Client: The target is a bacterial coenzyme Q-binding protein, COQ10, with a START domain. Its sequence is: MEEQSHTEIVHASIDVCFQTIVDFEMYSKWFSGITAARLCESNPEAGTWTVAYELDMTLKTIRYTLAYKSEGLHELTWKLVEGDVADVAGSYTFRELGDGTTEATCSQAIEIGFWIPGPIKRTFERSALADSVREFKKAAESRARS

The starting design is an 83-residue minibinder: QYKDKVLRAVAEARKILKAFKNGQITAEEARRRIVDIFKELVEEIKEDDPEFADFVQNLAIIFMFLLKVILKLKEKKEKKKKQ

Co-folded model of the target and the binder:
């Protein structure tokens, strides 16, 4: 499973970035392609959550469930519980930059479960990951202003 | 019995991508036409051969990935020309 990574500078504090990324049921409002996000289990004191998603892939709706674990405000990791994809694993990491901004890095590997020519798969995955981190940046910056 | 229809759909979808790449149609028009081709074919096949219908759905997803790649490459070229 090949991992892709993307980094953005977010004009929001680490607290706001973390609050944004764990606000899972809002993903359907800002995360392109996600049409539903349902919080199945939430244990903020333990830093764990389980979330069920519906993703629109044009002729298919892809349904999958992820288990999340946080390490303070600096890392959120996830892995596949079950669903229509073969595998998913990833992380967000956050680093304070000292000026009230945050460096946010998302790393993710996805195995969709059917063959795609490698160069097409890699290019699409890199582009989709970059778009998702930019959407997160906008969501976090919007939250900081509200 | 559906193989020839699928091959023709792939050929047509490739022509649509070329038309988009060459600036003859918009990304949205390319998407709509490709989706329509594969959606109609899936509906024709799915009751008779659901596994083959699933394969055709996966082909459609591959074409949507290709369309996204071509769109991103065109955006990069436009940014370089403005710099």
């Amino acid at each position: 499973m090949e991992e892709q990574s993307h980094t953005e500078i977010v004009h929001a504090s680490i607290d706001v970035c973390f609050q944004t990324i764990v606000d899972f049921e809002m993903y359907s409002k800002w995360f392109s392609g996600i049409t539903a996000a349902r919080l199945c289990e939430s244990n903020p004191e333990a830093g764990t959550w389980t979330v069920a998603y519906e993703l629109d892939m044009t002729l298919k709706t892809i349904r999958y469930t992820l288990a999340y674990k946080s390490e303070g405000l600096h890392e959120l990791t996830w892995k596949l519980v079950e669903g229509d994809v073969a595998d998913v694993a990833g992380s967000y990491t956050f680093r304070e930059l000292g000026d009230g901004t945050t460096e946010a890095t998302c790393s993710q590997a996805i195995e969709i479960g059917f063959w795609i020519p490698g160069p097409i798969k890699r290019t699409f995955e890199r582009s989709a990951l970059a778009d998702s981190v930019r959407e997160f940046k906008k969501a976090a910056e919007s939250r900081a202003r509200s | 019995q559906y193989k020839d229809k699928v091959l023709r759909a792939v050929a047509e979808a490739r022509k649509i991508l070329k038309a988009f790449k060459n600036g003859q149609i918009t990304a949205e028009e390319a998407r709509r036409r490709i989706v329509d081709i594969f959606k109609e074919l899936v509906e024709e096949i799915k009751e008779d051969d659901p596994e083959f219908a699933d394969f055709v759905q996966n082909l459609a997803i591959i074409f949507m990935f290709l369309l996204k790649v071509i769109l991103k490459l065109k955006e990069k070229k436009e940014k370089k020309k403005k710099q």

How does it sit?

Consultant: Every structure and binding effect here is a computational prediction, with nothing measured. The binder's third helix does most of the touching. Its early residues meet the target's M57, T58, L59, K60 and F114, while later ones meet target I116 and a helical stretch from I120 to D131. From the binder's second helix, V35 and K39 reach target T58 and L59.

Client: Is V35T likely to hurt the interaction?

Consultant: No, predicted binding stays about the same. Threonine, similar in size to valine, keeps the contact with target T58 and adds L59. The start remains the working design, the one each mutant is built on and compared with.

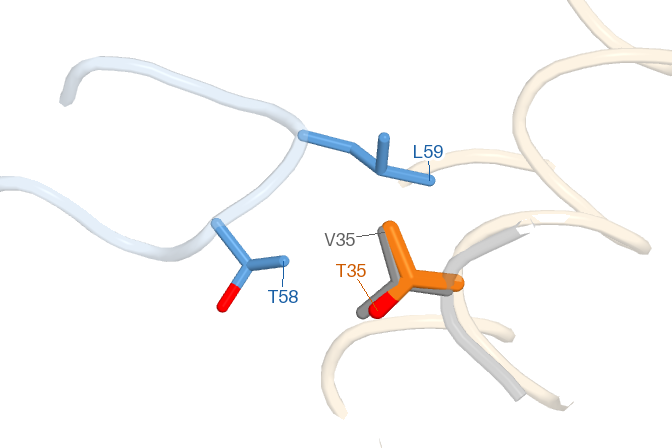
V35T beside target T58 and L59, with the old side chain gray, the new one orange and target residues blue. In every panel, a dashed line is a polar contact in that particular model; some don't hold up in repeat predictions, and the text doesn't count them.

Client: Does the N58L, L66F mutant retain less affinity?

Consultant: Yes, far less is predicted, and it has no reliable pose. Binder N58 normally hydrogen-bonds to target K60 and rests against F114, while L66 touches target I120. Leucine cannot make that hydrogen bond, but either mutation could be responsible.

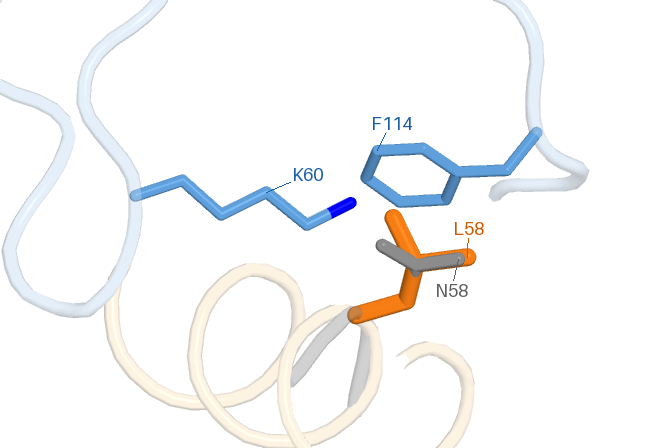
N58L, laid onto the earlier design's pose, with target K60 and F114.

Client: What would you expect from K39Y?

Consultant: Roughly unchanged binding. Tyrosine lies against target L59 just as lysine does, so the positive charge seems dispensable. The working design stays.

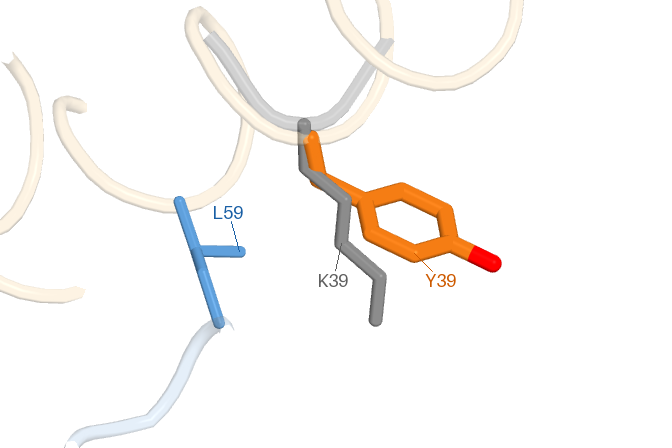
K39Y beside target L59.

Client: Would N58Y with K68N weaken the interaction?

Consultant: Yes, severely in the prediction, with no trustworthy placement. The pair replaces N58's small amide with a bulky ring and removes the lysine that touches target F124 and forms a salt bridge with D131. Either change could matter.

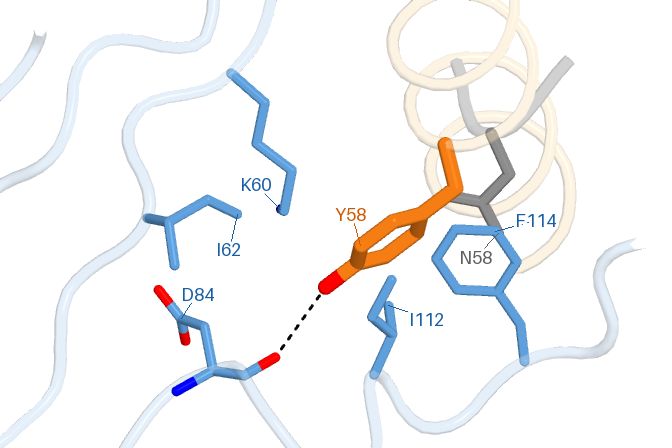
N58Y with target K60, I62, D84, I112 and F114.

Client: Does L66Y with K72Q cost affinity?

Consultant: No, predicted affinity is about level, so neither is adopted. Y66 still touches target I120. Q72 hydrogen-bonds to target S127, giving up the salt bridge with D131 but also removing a positive charge near target R134. Those effects may cancel.

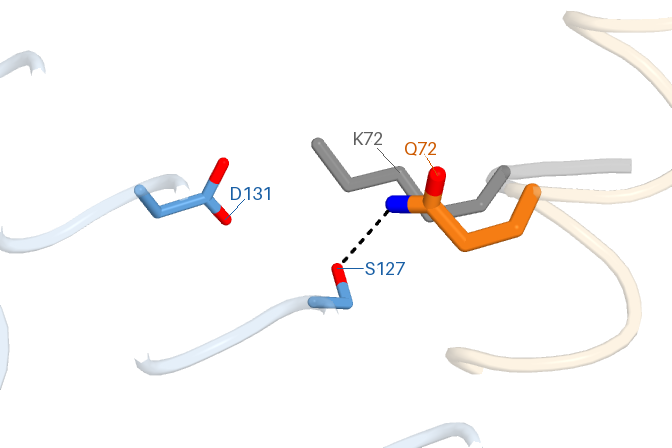
K72Q with target S127 and D131.

Client: What should I expect from R31Y with N58M?

Consultant: Much weaker predicted binding, again without a dependable pose. Binder R31 has no steady target contact, and position 66 tolerates a ring in the previous mutant. That makes losing N58 the likeliest common cause of the three large drops, though it is never changed alone.

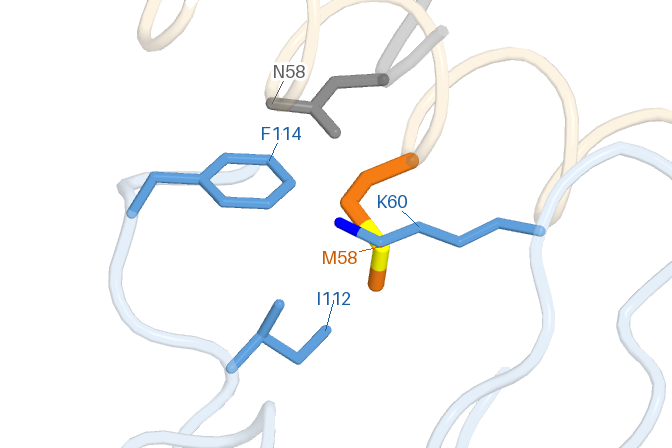
N58M with target K60, I112 and F114.

Client: Is I61L likely to hurt?

Consultant: Yes, it is predicted to weaken binding, and the pose becomes uncertain. Binder I61 nestles among target M57, K60 and F114. Leucine is the same size but branches farther from the backbone, so shape probably matters here.

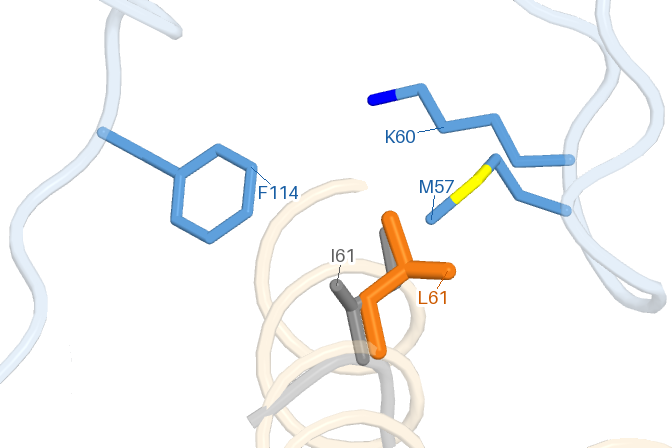
I61L with target M57, K60 and F114.

Client: Does the F65R mutant hold less affinity?

Consultant: Yes, far less by prediction, and no convincing pose emerges. Binder F65 sits against target M57, I116 and F124. Burying a charge among those nonpolar side chains is probably costly.

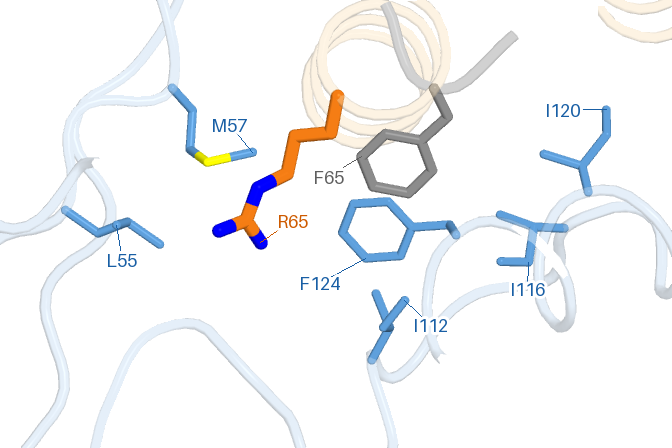
F65R with target L55, M57, I112, I116, I120 and F124.

Client: What would K39R with A60G do?

Consultant: Expect about the same binding. R39 trades contact with target L59 for a hydrogen bond to the backbone of target T58. Glycine only grazes L59, but binder I61 now reaches it, perhaps compensating. The start is still the working design.

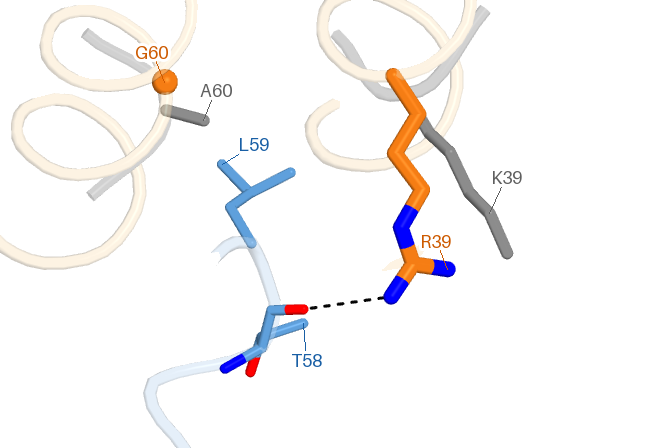
K39R and A60G with target T58 and L59.

Client: Would K68Y with V69I harm the interaction?

Consultant: No, it is predicted to help greatly, and this becomes the working design. Y68 gives up the salt bridge but lies across target F124, S127 and A128, hydrogen-bonding to D131 and the backbone of S127. I69 extends valine's contact with target T123 to I120 and F124. Fuller coverage of the target helix plausibly explains the gain, with both mutations sharing the credit.

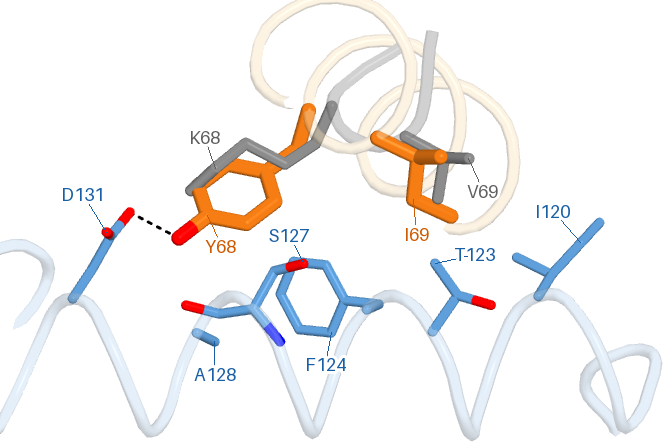
K68Y and V69I with target I120, T123, F124, S127, A128 and D131.

Client: Does M64Y with K72H retain less affinity than that?

Consultant: Yes, predicted affinity falls. Y64 keeps methionine's contact with target T58 and adds M57 and F124. However, H72, which touches target S127, replaces the salt bridge to D131 with a hydrogen bond, and binder Y68 loses its bond to the S127 backbone. The added packing apparently does not offset those losses.

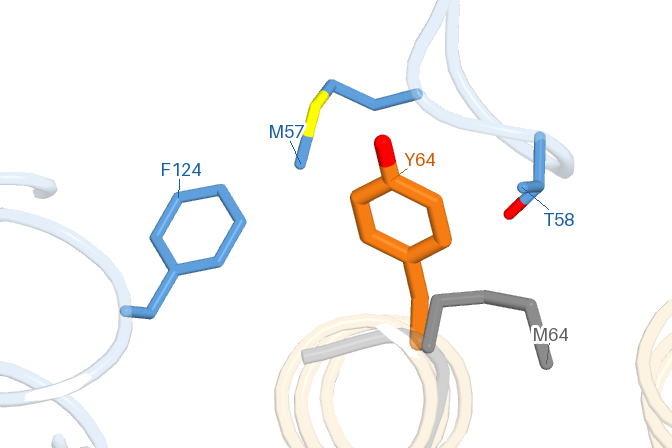
M64Y with target M57, T58 and F124.

Client: What do you expect from V35Y with Y68L?

Consultant: Much weaker binding is predicted. Y35 and binder Q57 gain packing against target L59, but L68 keeps only target F124 and neither hydrogen bond. Binder I69 also slips off F124. Losing the tyrosine at 68 is the likelier cause, though V35Y may contribute.

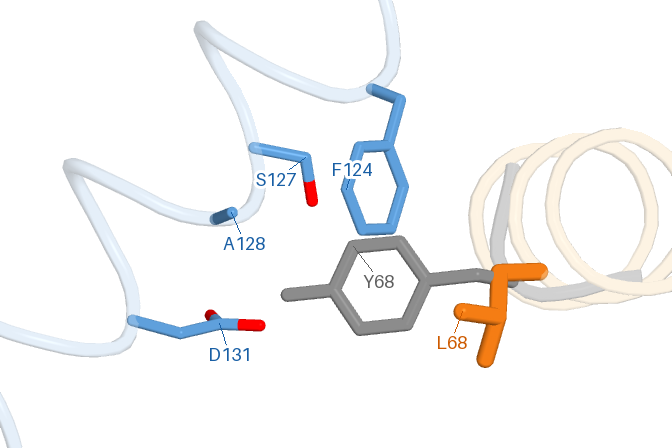
Y68L with target F124, S127, A128 and D131.

Client: Is D54Q with M64I likely to hurt?

Consultant: Yes, the predicted loss is large. Neutral Q54 cannot keep the salt bridge to target K60, and I64 loses touch with target T58. Binder N58 and I61 also let go of K60, suggesting that the contacts around this lysine support one another.

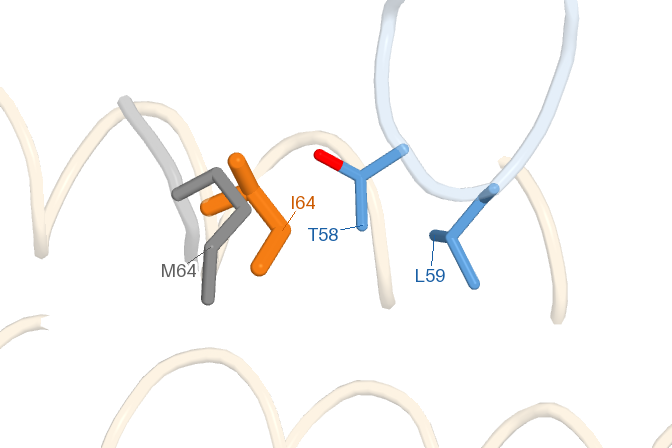
M64I with target T58 and L59.

Client: Does A60G with I61F lose affinity?

Consultant: Yes, it is predicted to bind more weakly. G60 hardly reaches target L59, while F61 keeps isoleucine's partners and adds L59. Binder V35 and M64 also reach L59, and K39 bonds to the target T58 backbone. But D54's salt bridge goes, along with Q57's grip on target L59 and K60. Since A60G is tolerated alongside K39R, I suspect the ring disturbs this polar network.

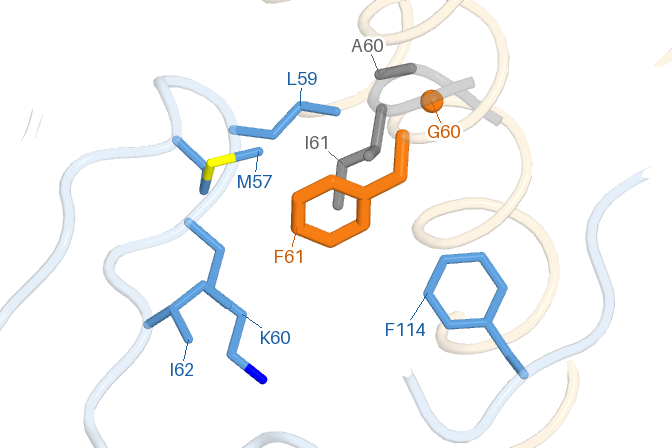
I61F and A60G with target M57, L59, K60, I62 and F114.

Client: What would you expect from F65M?

Consultant: Stronger predicted binding, making this the working design. Methionine keeps the contacts F65 has by now with target I116, I120 and F124, and drops M57. The contacts alone do not explain the gain, though a flexible nonpolar chain may fit more comfortably.

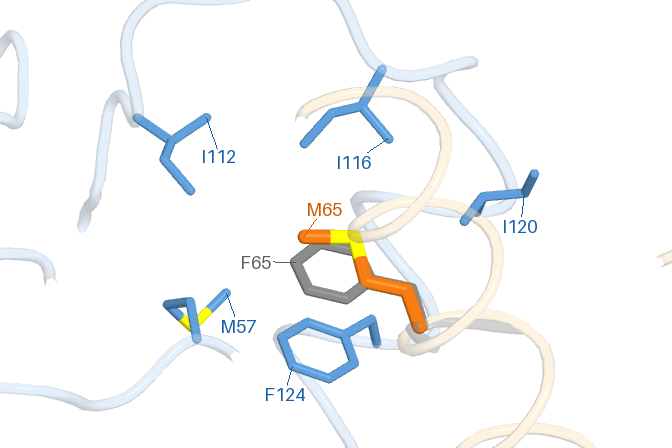
F65M with target M57, I112, I116, I120 and F124.

Client: Would E12Q hurt the interaction?

Consultant: No, predicted binding barely moves, and the working design stays. Neither residue at this first-helix position steadily touches the target. Binder V35 loses its contact with target T58 at no evident cost.

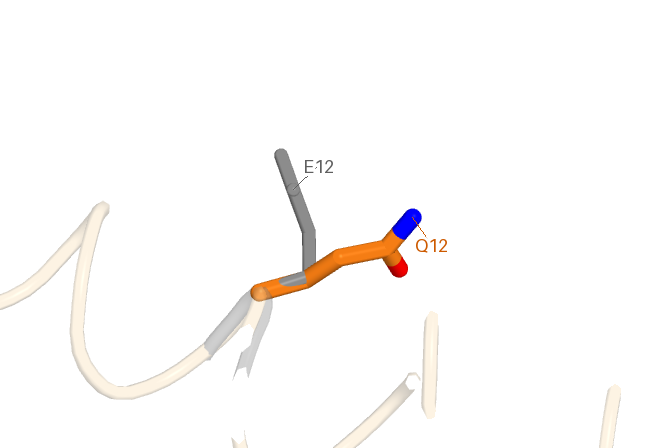
E12Q, with no target residue close enough to draw.

Client: Does Q57T with K80L retain less affinity?

Consultant: No, about the same is predicted, so neither is kept. Binder T57 leans on target L59 and K60 without glutamine's hydrogen bond to the L59 backbone, and position 80 stays clear of the target. Binder I61 loses target M57 and M65 loses I120, apparently with little effect.

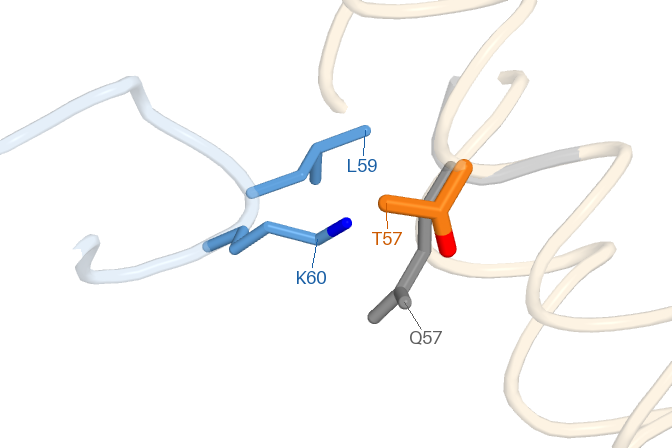
Q57T with target L59 and K60.

Client: Which design is best overall?

Consultant: The one carrying F65M, K68Y and V69I. It is predicted to bind far better than the start, with a confidently modelled interface. Its sequence is: QYKDKVLRAVAEARKILKAFKNGQITAEEARRRIVDIFKELVEEIKEDDPEFADFVQNLAIIFMMLLYIILKLKEKKEKKKKQ

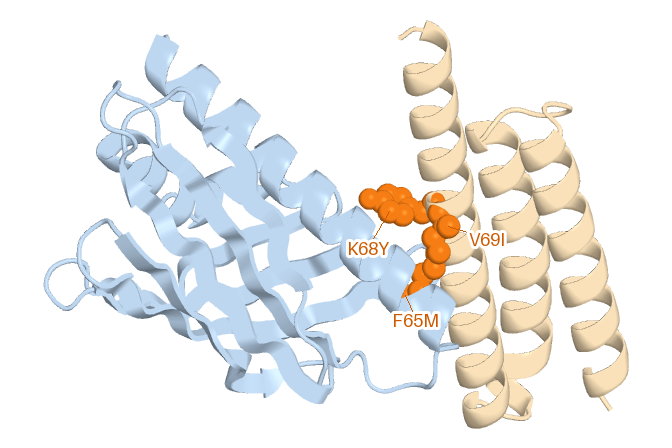
The final complex, with the target pale blue, the binder pale orange and side chains that differ from the start as orange spheres.

Client: What does this target want from a binder?

Consultant: The predictions favor two anchors along the binder's third helix. Around target K60, they favor an acidic D54, a small hydrogen-bonding N58 and the branched shape of I61. Against target I116 and the helix from I120 to D131, they favor flexible, nonpolar methionine at 65, isoleucine at 69, and tyrosine at 68, which both packs and hydrogen-bonds.

They argue against arginine at 65 and leucine at 61. Less certainly, because the mutations come in pairs, they disfavor larger or nonpolar residues at 58, phenylalanine at 61, leucine at 68, neutralizing 54, and tyrosine or isoleucine at 64. Binder positions 39, 57, 66 and those away from the interface look more forgiving. Extra contacts do not guarantee better predicted binding, especially when an anchor loosens.